# Mutating a minibinder against a bacterial ferritin-like protein

An arginine stands in the middle of a helical face of the target, a bacterial ferritin-like domain-containing protein. Tyrosines, a proline, charged residues and a lysine-bearing loop complete the site, which faces a 65-residue, two-helix minibinder.

Target sequence: MNNSSLSLQDLFLDGLADIYYAENQLVRALPKMAKAANNEDLKKGFQSHLKETEGHVKKVEKIFGIFGEKAKAKKCHAIVGLLAEADEMASENKGETTLDAALIAAAQKVEHYEIGTYGTLHEWAILLENESAADLLQTILDEERAANDALTDLAKSGCNAAATEWAEDDHSDRLRSNKSNRGRCVRMST

Starting binder: NKEEIKKILEKIYDIIYEELMETKKKQFATYNAADIDYALGDYYFDKGDAYQDILNILEKEIKSL

Here is the predicted structure of the unmutated complex.
């Protein structure tokens, strides 16, 4: 409070508190996304990323410690909005062949937010000349990029194609009444 | 006096912080179990949220001294 201006370190720690909140929210969300997913590889992807996300929580706590701080969570409005949209998409597509495509779309929005945030924090750690923090942030950033690439691969390998499949259903699937031109497309893409 | 009050609040902060970290350990263990108890996981999440709210209040009070 003796300083009336915001330093780069203050900005960095504030951003770190923001992403710390976001990672804690994702630890709760990922098991539920895994439970909701239909495709087994997508389920495993969410389960695997849960373990990485728990590791990110611990790494962010370690970074706070490098700066002589206890970890602090600051409400991240971005993740709140992204998870609200994810919940909405999951609810609207529950029981539909589109569910996995919707979950991937929602998850990739989150991954891109995290990639942008961790990229920024990494560059600030370099400017602050804190190599230990920068190394931890680079590890997290690499994991988030890999998680996003894995989601893209799952989408392209079958989860999006499954969404074009017409479910055998009565009139309760009104939103899809004119979208399925191919009957069933459940054959393995490979 | 203010100095003594600050020391007491900092001690309470540290106790609650450790409770938060222990609650997170239990949450992580729950979500990594072979048979996930989602209600228990949410309980630990909500409990952790409550601890974080207390820590935020304590931080504001400590900084005001």
């Amino acid at each position: 409070m003796n300083n009336s201006s915001l330093s780069l370190q203050d900005l960095f720690l504030d951003g770190l508190a923001d992403i710390y909140y976001a990672e804690n929210q994702l630890v709760r969300a990922l098991p539920k996304m895994a439970k909701a997913a239909n495709n087994e590889d997508l389920k495993k992807g969410f389960q695997s990323h849960l373990k990485e996300t728990e590791g990110h929580v611990k790494k962010v706590e370690k970074i706070f410690g490098i700066f002589g701080e206890k970890a602090k969570a600051k409400k991240c409005h971005a993740i709140v909005g992204l998870l609200a949209e994810a919940d909405e998409m999951a609810s609207e597509n529950k029981g539909e062949t589109t569910l996995d495509a919707a979950l991937i779309a929602a998850a990739q929005k989150v991954e891109h937010y995290e990639i942008g945030t961790y990229g920024t924090l990494h560059e600030w750690a370099i400017l602050l000349e804190n190599e230990s923090a920068a190394d931890l942030l680079q590890t997290i950033l690499d994991e988030e990029r890999a998680a996003n690439d894995a989601l893209t691969d799952l989408a392209k390998s079958g989860c999006n194609a499954a969404a074009t499949e017409w479910a055998e259903d009565d009139h309760s699937d009104r939103l899809r009444s004119n979208k399925s031109n191919r009957g069933r497309c459940v054959r393995m893409s490979t | 006096n203010k100095e003594e009050i600050k020391k007491i609040l900092e001690k309470i902060y540290d106790i609650i912080y450790e409770e938060l970290m222990e609650t997170k350990k239990k949450q992580f263990a729950t979500y990594n179990a072979a048979d996930i108890d989602y209600a228990l996981g949410d309980y630990y999440f909500d409990k952790g949220d409550a601890y974080q709210d207390i820590l935020n209040i304590l931080e504001k009070e400590i900084k005001s001294l």

All structures and binding effects here are computed, and experiments might show something different. Each mutant is compared with the parent sequence, the best design up to that point.

## Q52F

Q52F is predicted to improve binding. In the binder's second helix, Gln52 rests against target Ala73 alone, whereas phenylalanine also reaches Tyr20 and Asn24, probably covering more nonpolar surface. Elsewhere, binder Met21 meets target Glu61 and binder Asn56 hydrogen-bonds to the Ala73 backbone, while binder Lys24 loses its bond to Tyr20. This mutant becomes the parent sequence.

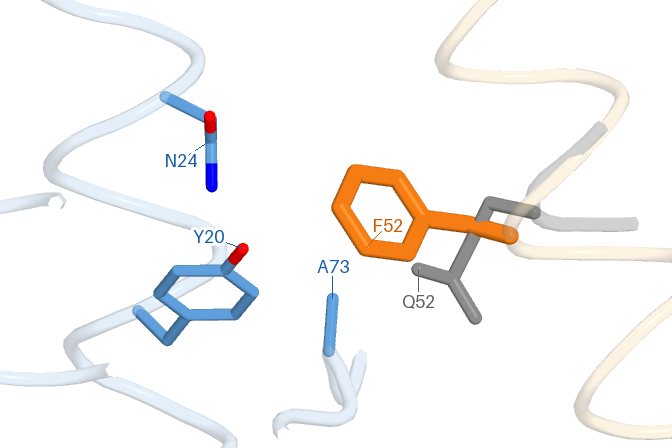
Q52F beside target Tyr20, Asn24 and Ala73, with the old side chain gray, the new one orange and target residues blue. Only one of the repeated predictions is pictured each time, with dashes for its possible hydrogen bonds; the text follows the consensus of the predictions, so the two can differ.

## Y38M

Predicted binding is about the same with Y38M. Tyr38, in the binder's second helix, lies against target Pro31 and Lys35. Methionine keeps these contacts and adds Lys32, suggesting that a flexible nonpolar chain can replace the ring. Tyr38 stays.

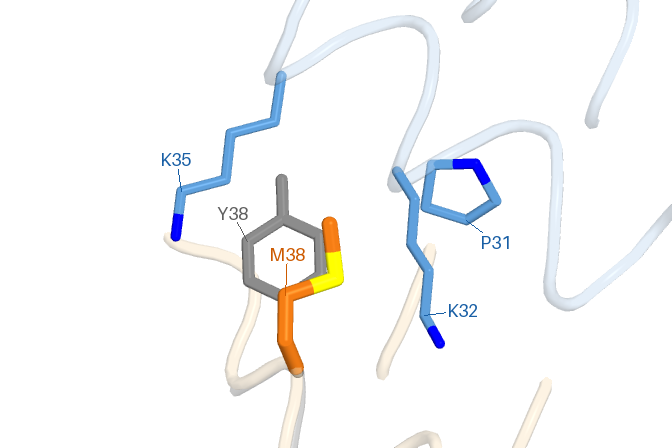
Y38M with target Pro31, Lys32 and Lys35.

## F45L

F45L is predicted to destabilize the complex greatly. The binder's second helix presses Phe45 against target Gln25 and Arg28; leucine touches Asn24 and Arg28. Binder Asp49 gains a hydrogen bond to Gln25, but binder Tyr13 and Phe52 lose contact with target Lys70 and Asn24, respectively. A flat ring may suit the arginine better than a branched chain.

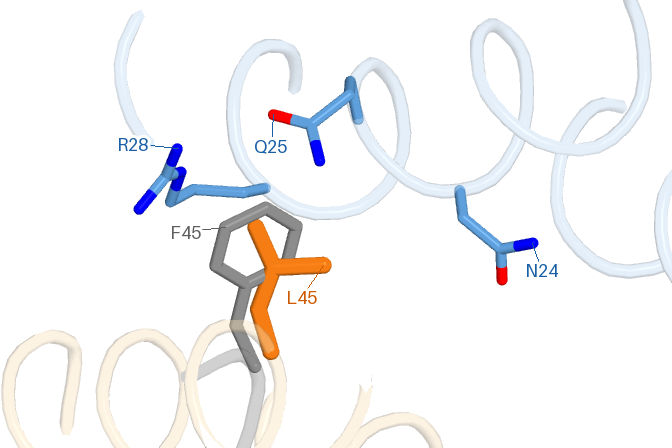
F45L with target Asn24, Gln25 and Arg28.

## D42Y

The D42Y mutant is expected to be a much weaker binder. Asp42, in the binder's second helix, forms a salt bridge with target Lys32 and lies near Arg28. With tyrosine, no reliable binding arrangement emerges, so losing the negative charge is a plausible but unconfirmed cause.

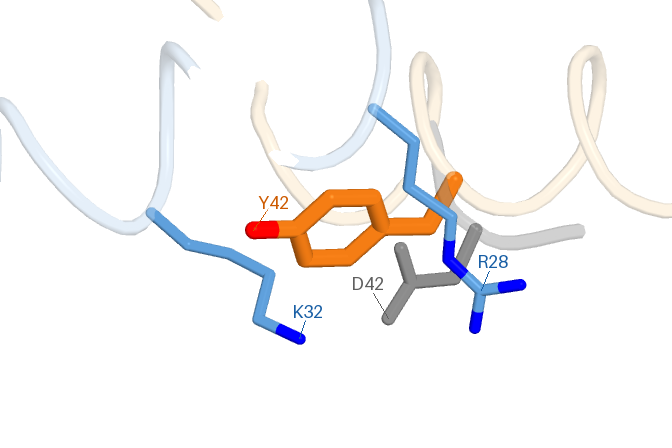
D42Y with target Arg28 and Lys32.

## Y38I

Y38I leaves predicted binding essentially unchanged. Like methionine, isoleucine retains the tyrosine's contacts with target Pro31 and Lys35 and adds Lys32. The proline ring and lysine stems seem to accept various sizeable hydrophobic partners. The parent sequence keeps Tyr38.

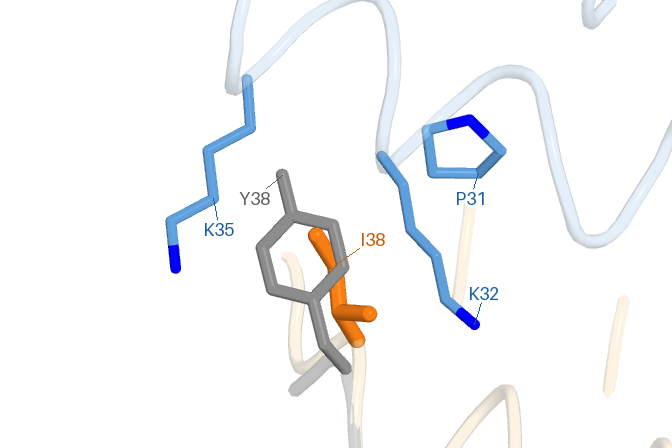
Y38I with target Pro31, Lys32 and Lys35.

## Y17E

Y17E is predicted to impair binding severely. From the binder's first helix, Tyr17 leans on target loop residues Lys70 and Ala71 and hydrogen-bonds to the Ala71 backbone. Glutamate trades this for a salt bridge with Lys70, apparently a poor substitute. Binder Lys24 also shifts its hydrogen bond from target Asn24 to Tyr20.

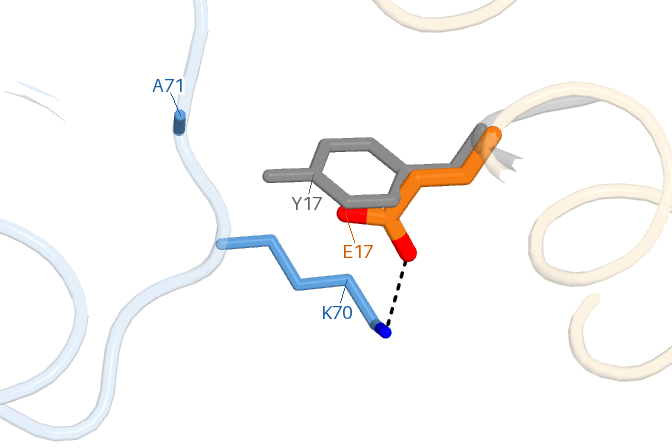
Y17E with target Lys70 and Ala71.

## F45Y

F45Y is expected to give a far weaker binder. Tyrosine preserves the phenylalanine's packing against target Gln25 and Arg28 and adds a hydrogen bond to Gln25, while binder Phe52 loses contact with target Asn24. These contacts hardly explain so large a drop; perhaps the hydroxyl crowds a snug fit.

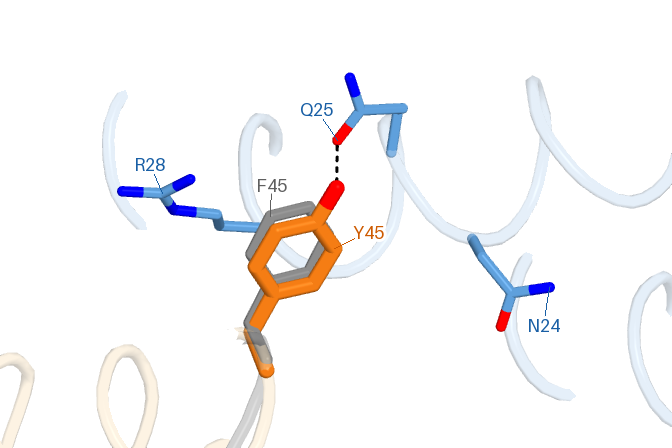
F45Y with target Asn24, Gln25 and Arg28.

## N32H

N32H is predicted to stabilize the complex. Asn32, in the binder's first helix, hydrogen-bonds to target Lys51 and Glu54. Histidine keeps the Glu54 bond and lays its ring against both residues. That added packing presumably outweighs losing the Lys51 bond and binder Phe28's contact with target Lys58. The parent sequence now carries Q52F/N32H.

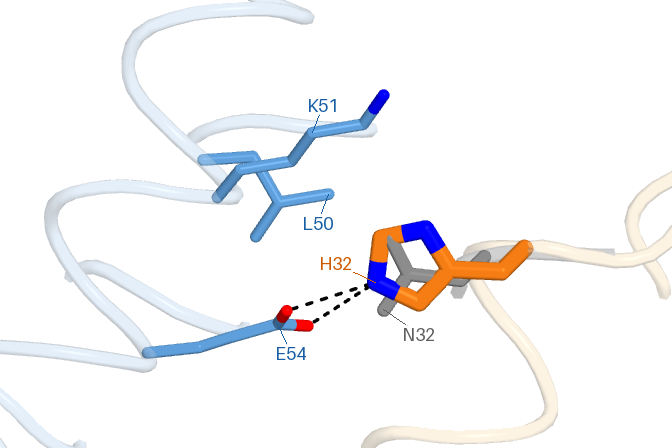
N32H with target Leu50, Lys51 and Glu54.

## Q27K

A large loss of binding is predicted for Q27K. Gln27, in the binder's first helix, only grazes target Val27 and Arg28, yet the lysine mutant has no dependable modelled placement. Repulsion from Arg28 is possible, though no contacts establish it.

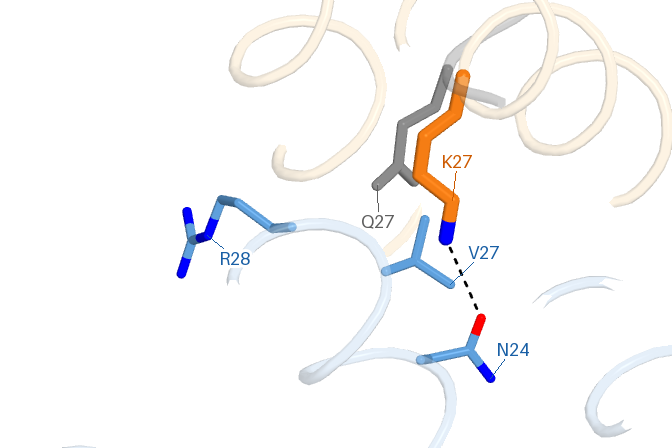
Q27K with target Asn24, Val27 and Arg28.

## F52L

F52L is expected to make a weaker binder. In this parent sequence, Phe52 touches target Tyr20 and Ala73; leucine keeps Ala73 but exchanges Tyr20 for Tyr21. Binder Tyr17 and Met21 also lose their packing against target Ala71 and Glu61, respectively. Like glutamine, leucine misses Tyr20, suggesting that the ring's reach matters.

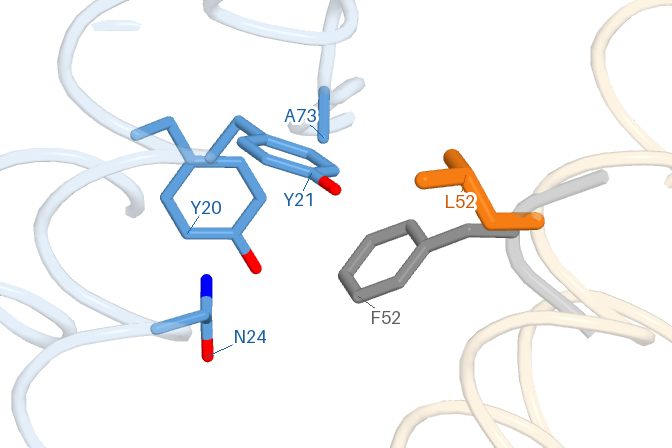
F52L with target Tyr20, Tyr21, Asn24 and Ala73.

## D14E

D14E has little effect on predicted binding. Either acid, extending from the binder's first helix, forms a salt bridge with target Lys70, whose flexibility probably accommodates the extra length. Asp14 remains.

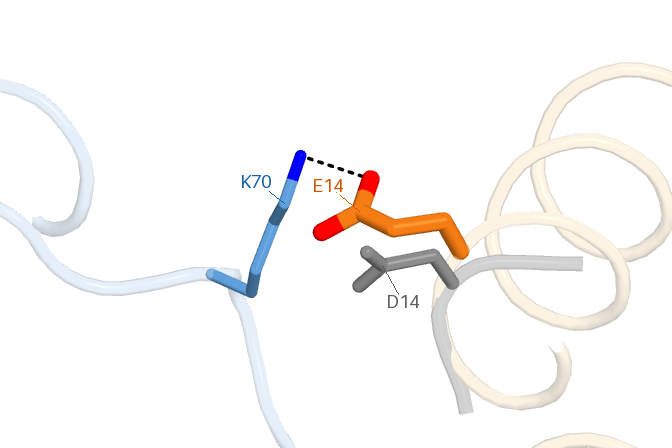
D14E with target Lys70.

## Y17T

Y17T is predicted to destabilize the complex substantially. Threonine makes no lasting contact with the target, giving up the tyrosine's packing on Lys70 and Ala71 and its backbone hydrogen bond. As with glutamate, the loop appears to miss the long aromatic side chain.

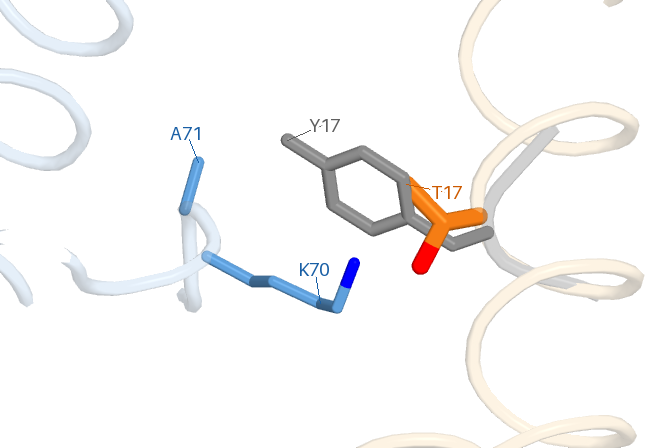
Y17T with target Lys70 and Ala71.

## Y38T

Y38T is predicted to impair binding. Here Tyr38 covers target Pro31, Lys32 and Lys35, but threonine falls short of Lys35, and binder Tyr31 loses contact with target Arg28. Unlike methionine and isoleucine, threonine may be too small or polar for this patch.

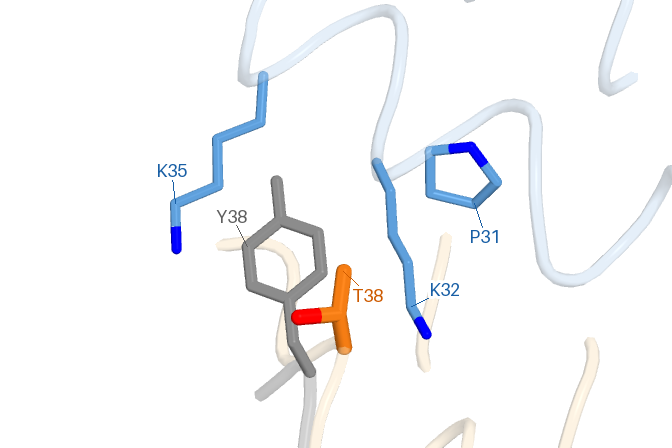
Y38T with target Pro31, Lys32 and Lys35.

## F45L in the Q52F/N32H background

F45L is again expected to yield a much weaker binder. This time leucine touches target Gln25 and Arg28 just as phenylalanine does, and binder Asp49 again gains a hydrogen bond to Gln25. The contacts leave the loss unexplained, though the leucine and tyrosine results together suggest that exact shape matters.

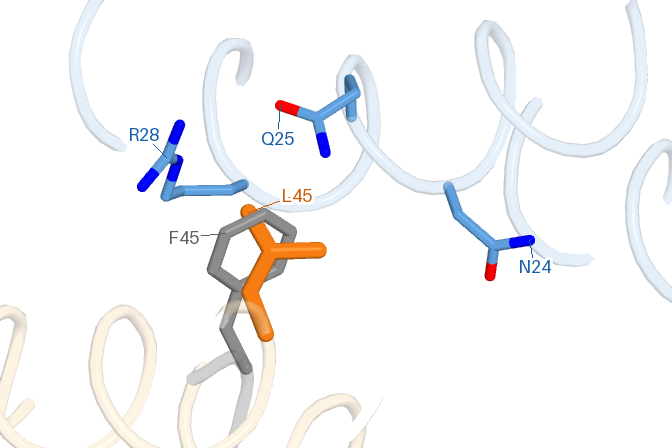
F45L with target Asn24, Gln25 and Arg28.

## D42G

D42G is predicted to impair binding sharply. In this parent sequence, Asp42 forms salt bridges with target Arg28 and Lys32, whereas glycine merely brushes Arg28. Glycine can also loosen a helix, but the charge it removes, as tyrosine does, is the likelier common cause.

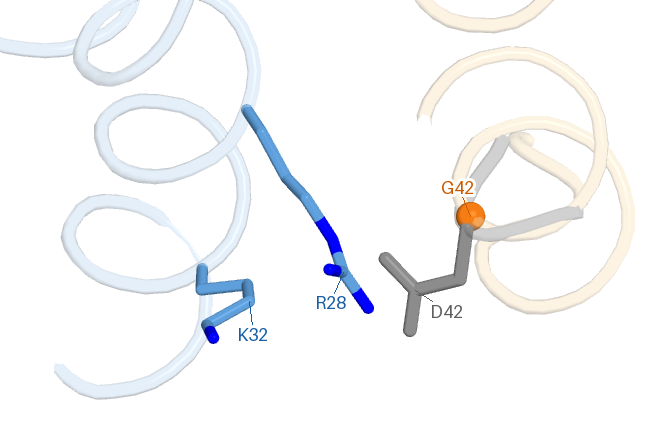
D42G with target Arg28 and Lys32.

## The resulting design

The best design is Q52F/N32H. It has a confidently modelled interface and is expected to be a far stronger binder than the starting sequence.

Final binder: NKEEIKKILEKIYDIIYEELMETKKKQFATYHAADIDYALGDYYFDKGDAYFDILNILEKEIKSL

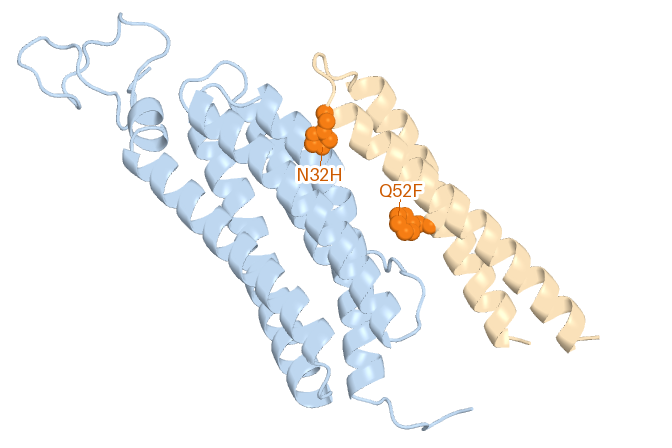
The whole final complex, with the target pale blue, the binder pale orange and the side chains that differ from the start as orange spheres.

## What the target wants

Around target Arg28, the predictions favor phenylalanine at binder position 45 and a negative charge at 42, which also serves target Lys32. They favor rings on either flank: Phe52 against target Tyr20 and Ala73, and His32 against target Lys51 and Glu54. Binder Tyr17 suits the target's Lys70–Ala71 loop by combining packing with a backbone hydrogen bond.

Binder position 38 accepts a sizeable hydrophobic side chain, whether tyrosine, methionine or isoleucine, and position 14 takes either acid. Binder Phe28 and Tyr31 cover the surface around target Val27, and binder Lys24 and Glu59 pair with target Glu61 and Lys72, respectively, though these positions remain untested.

The predictions argue against leucine or tyrosine at binder position 45, removing the acid at 42, glutamate or threonine at 17, lysine at 27, leucine at 52 and threonine at 38. A new hydrogen bond or salt bridge does not necessarily repay a loss of packing or fit.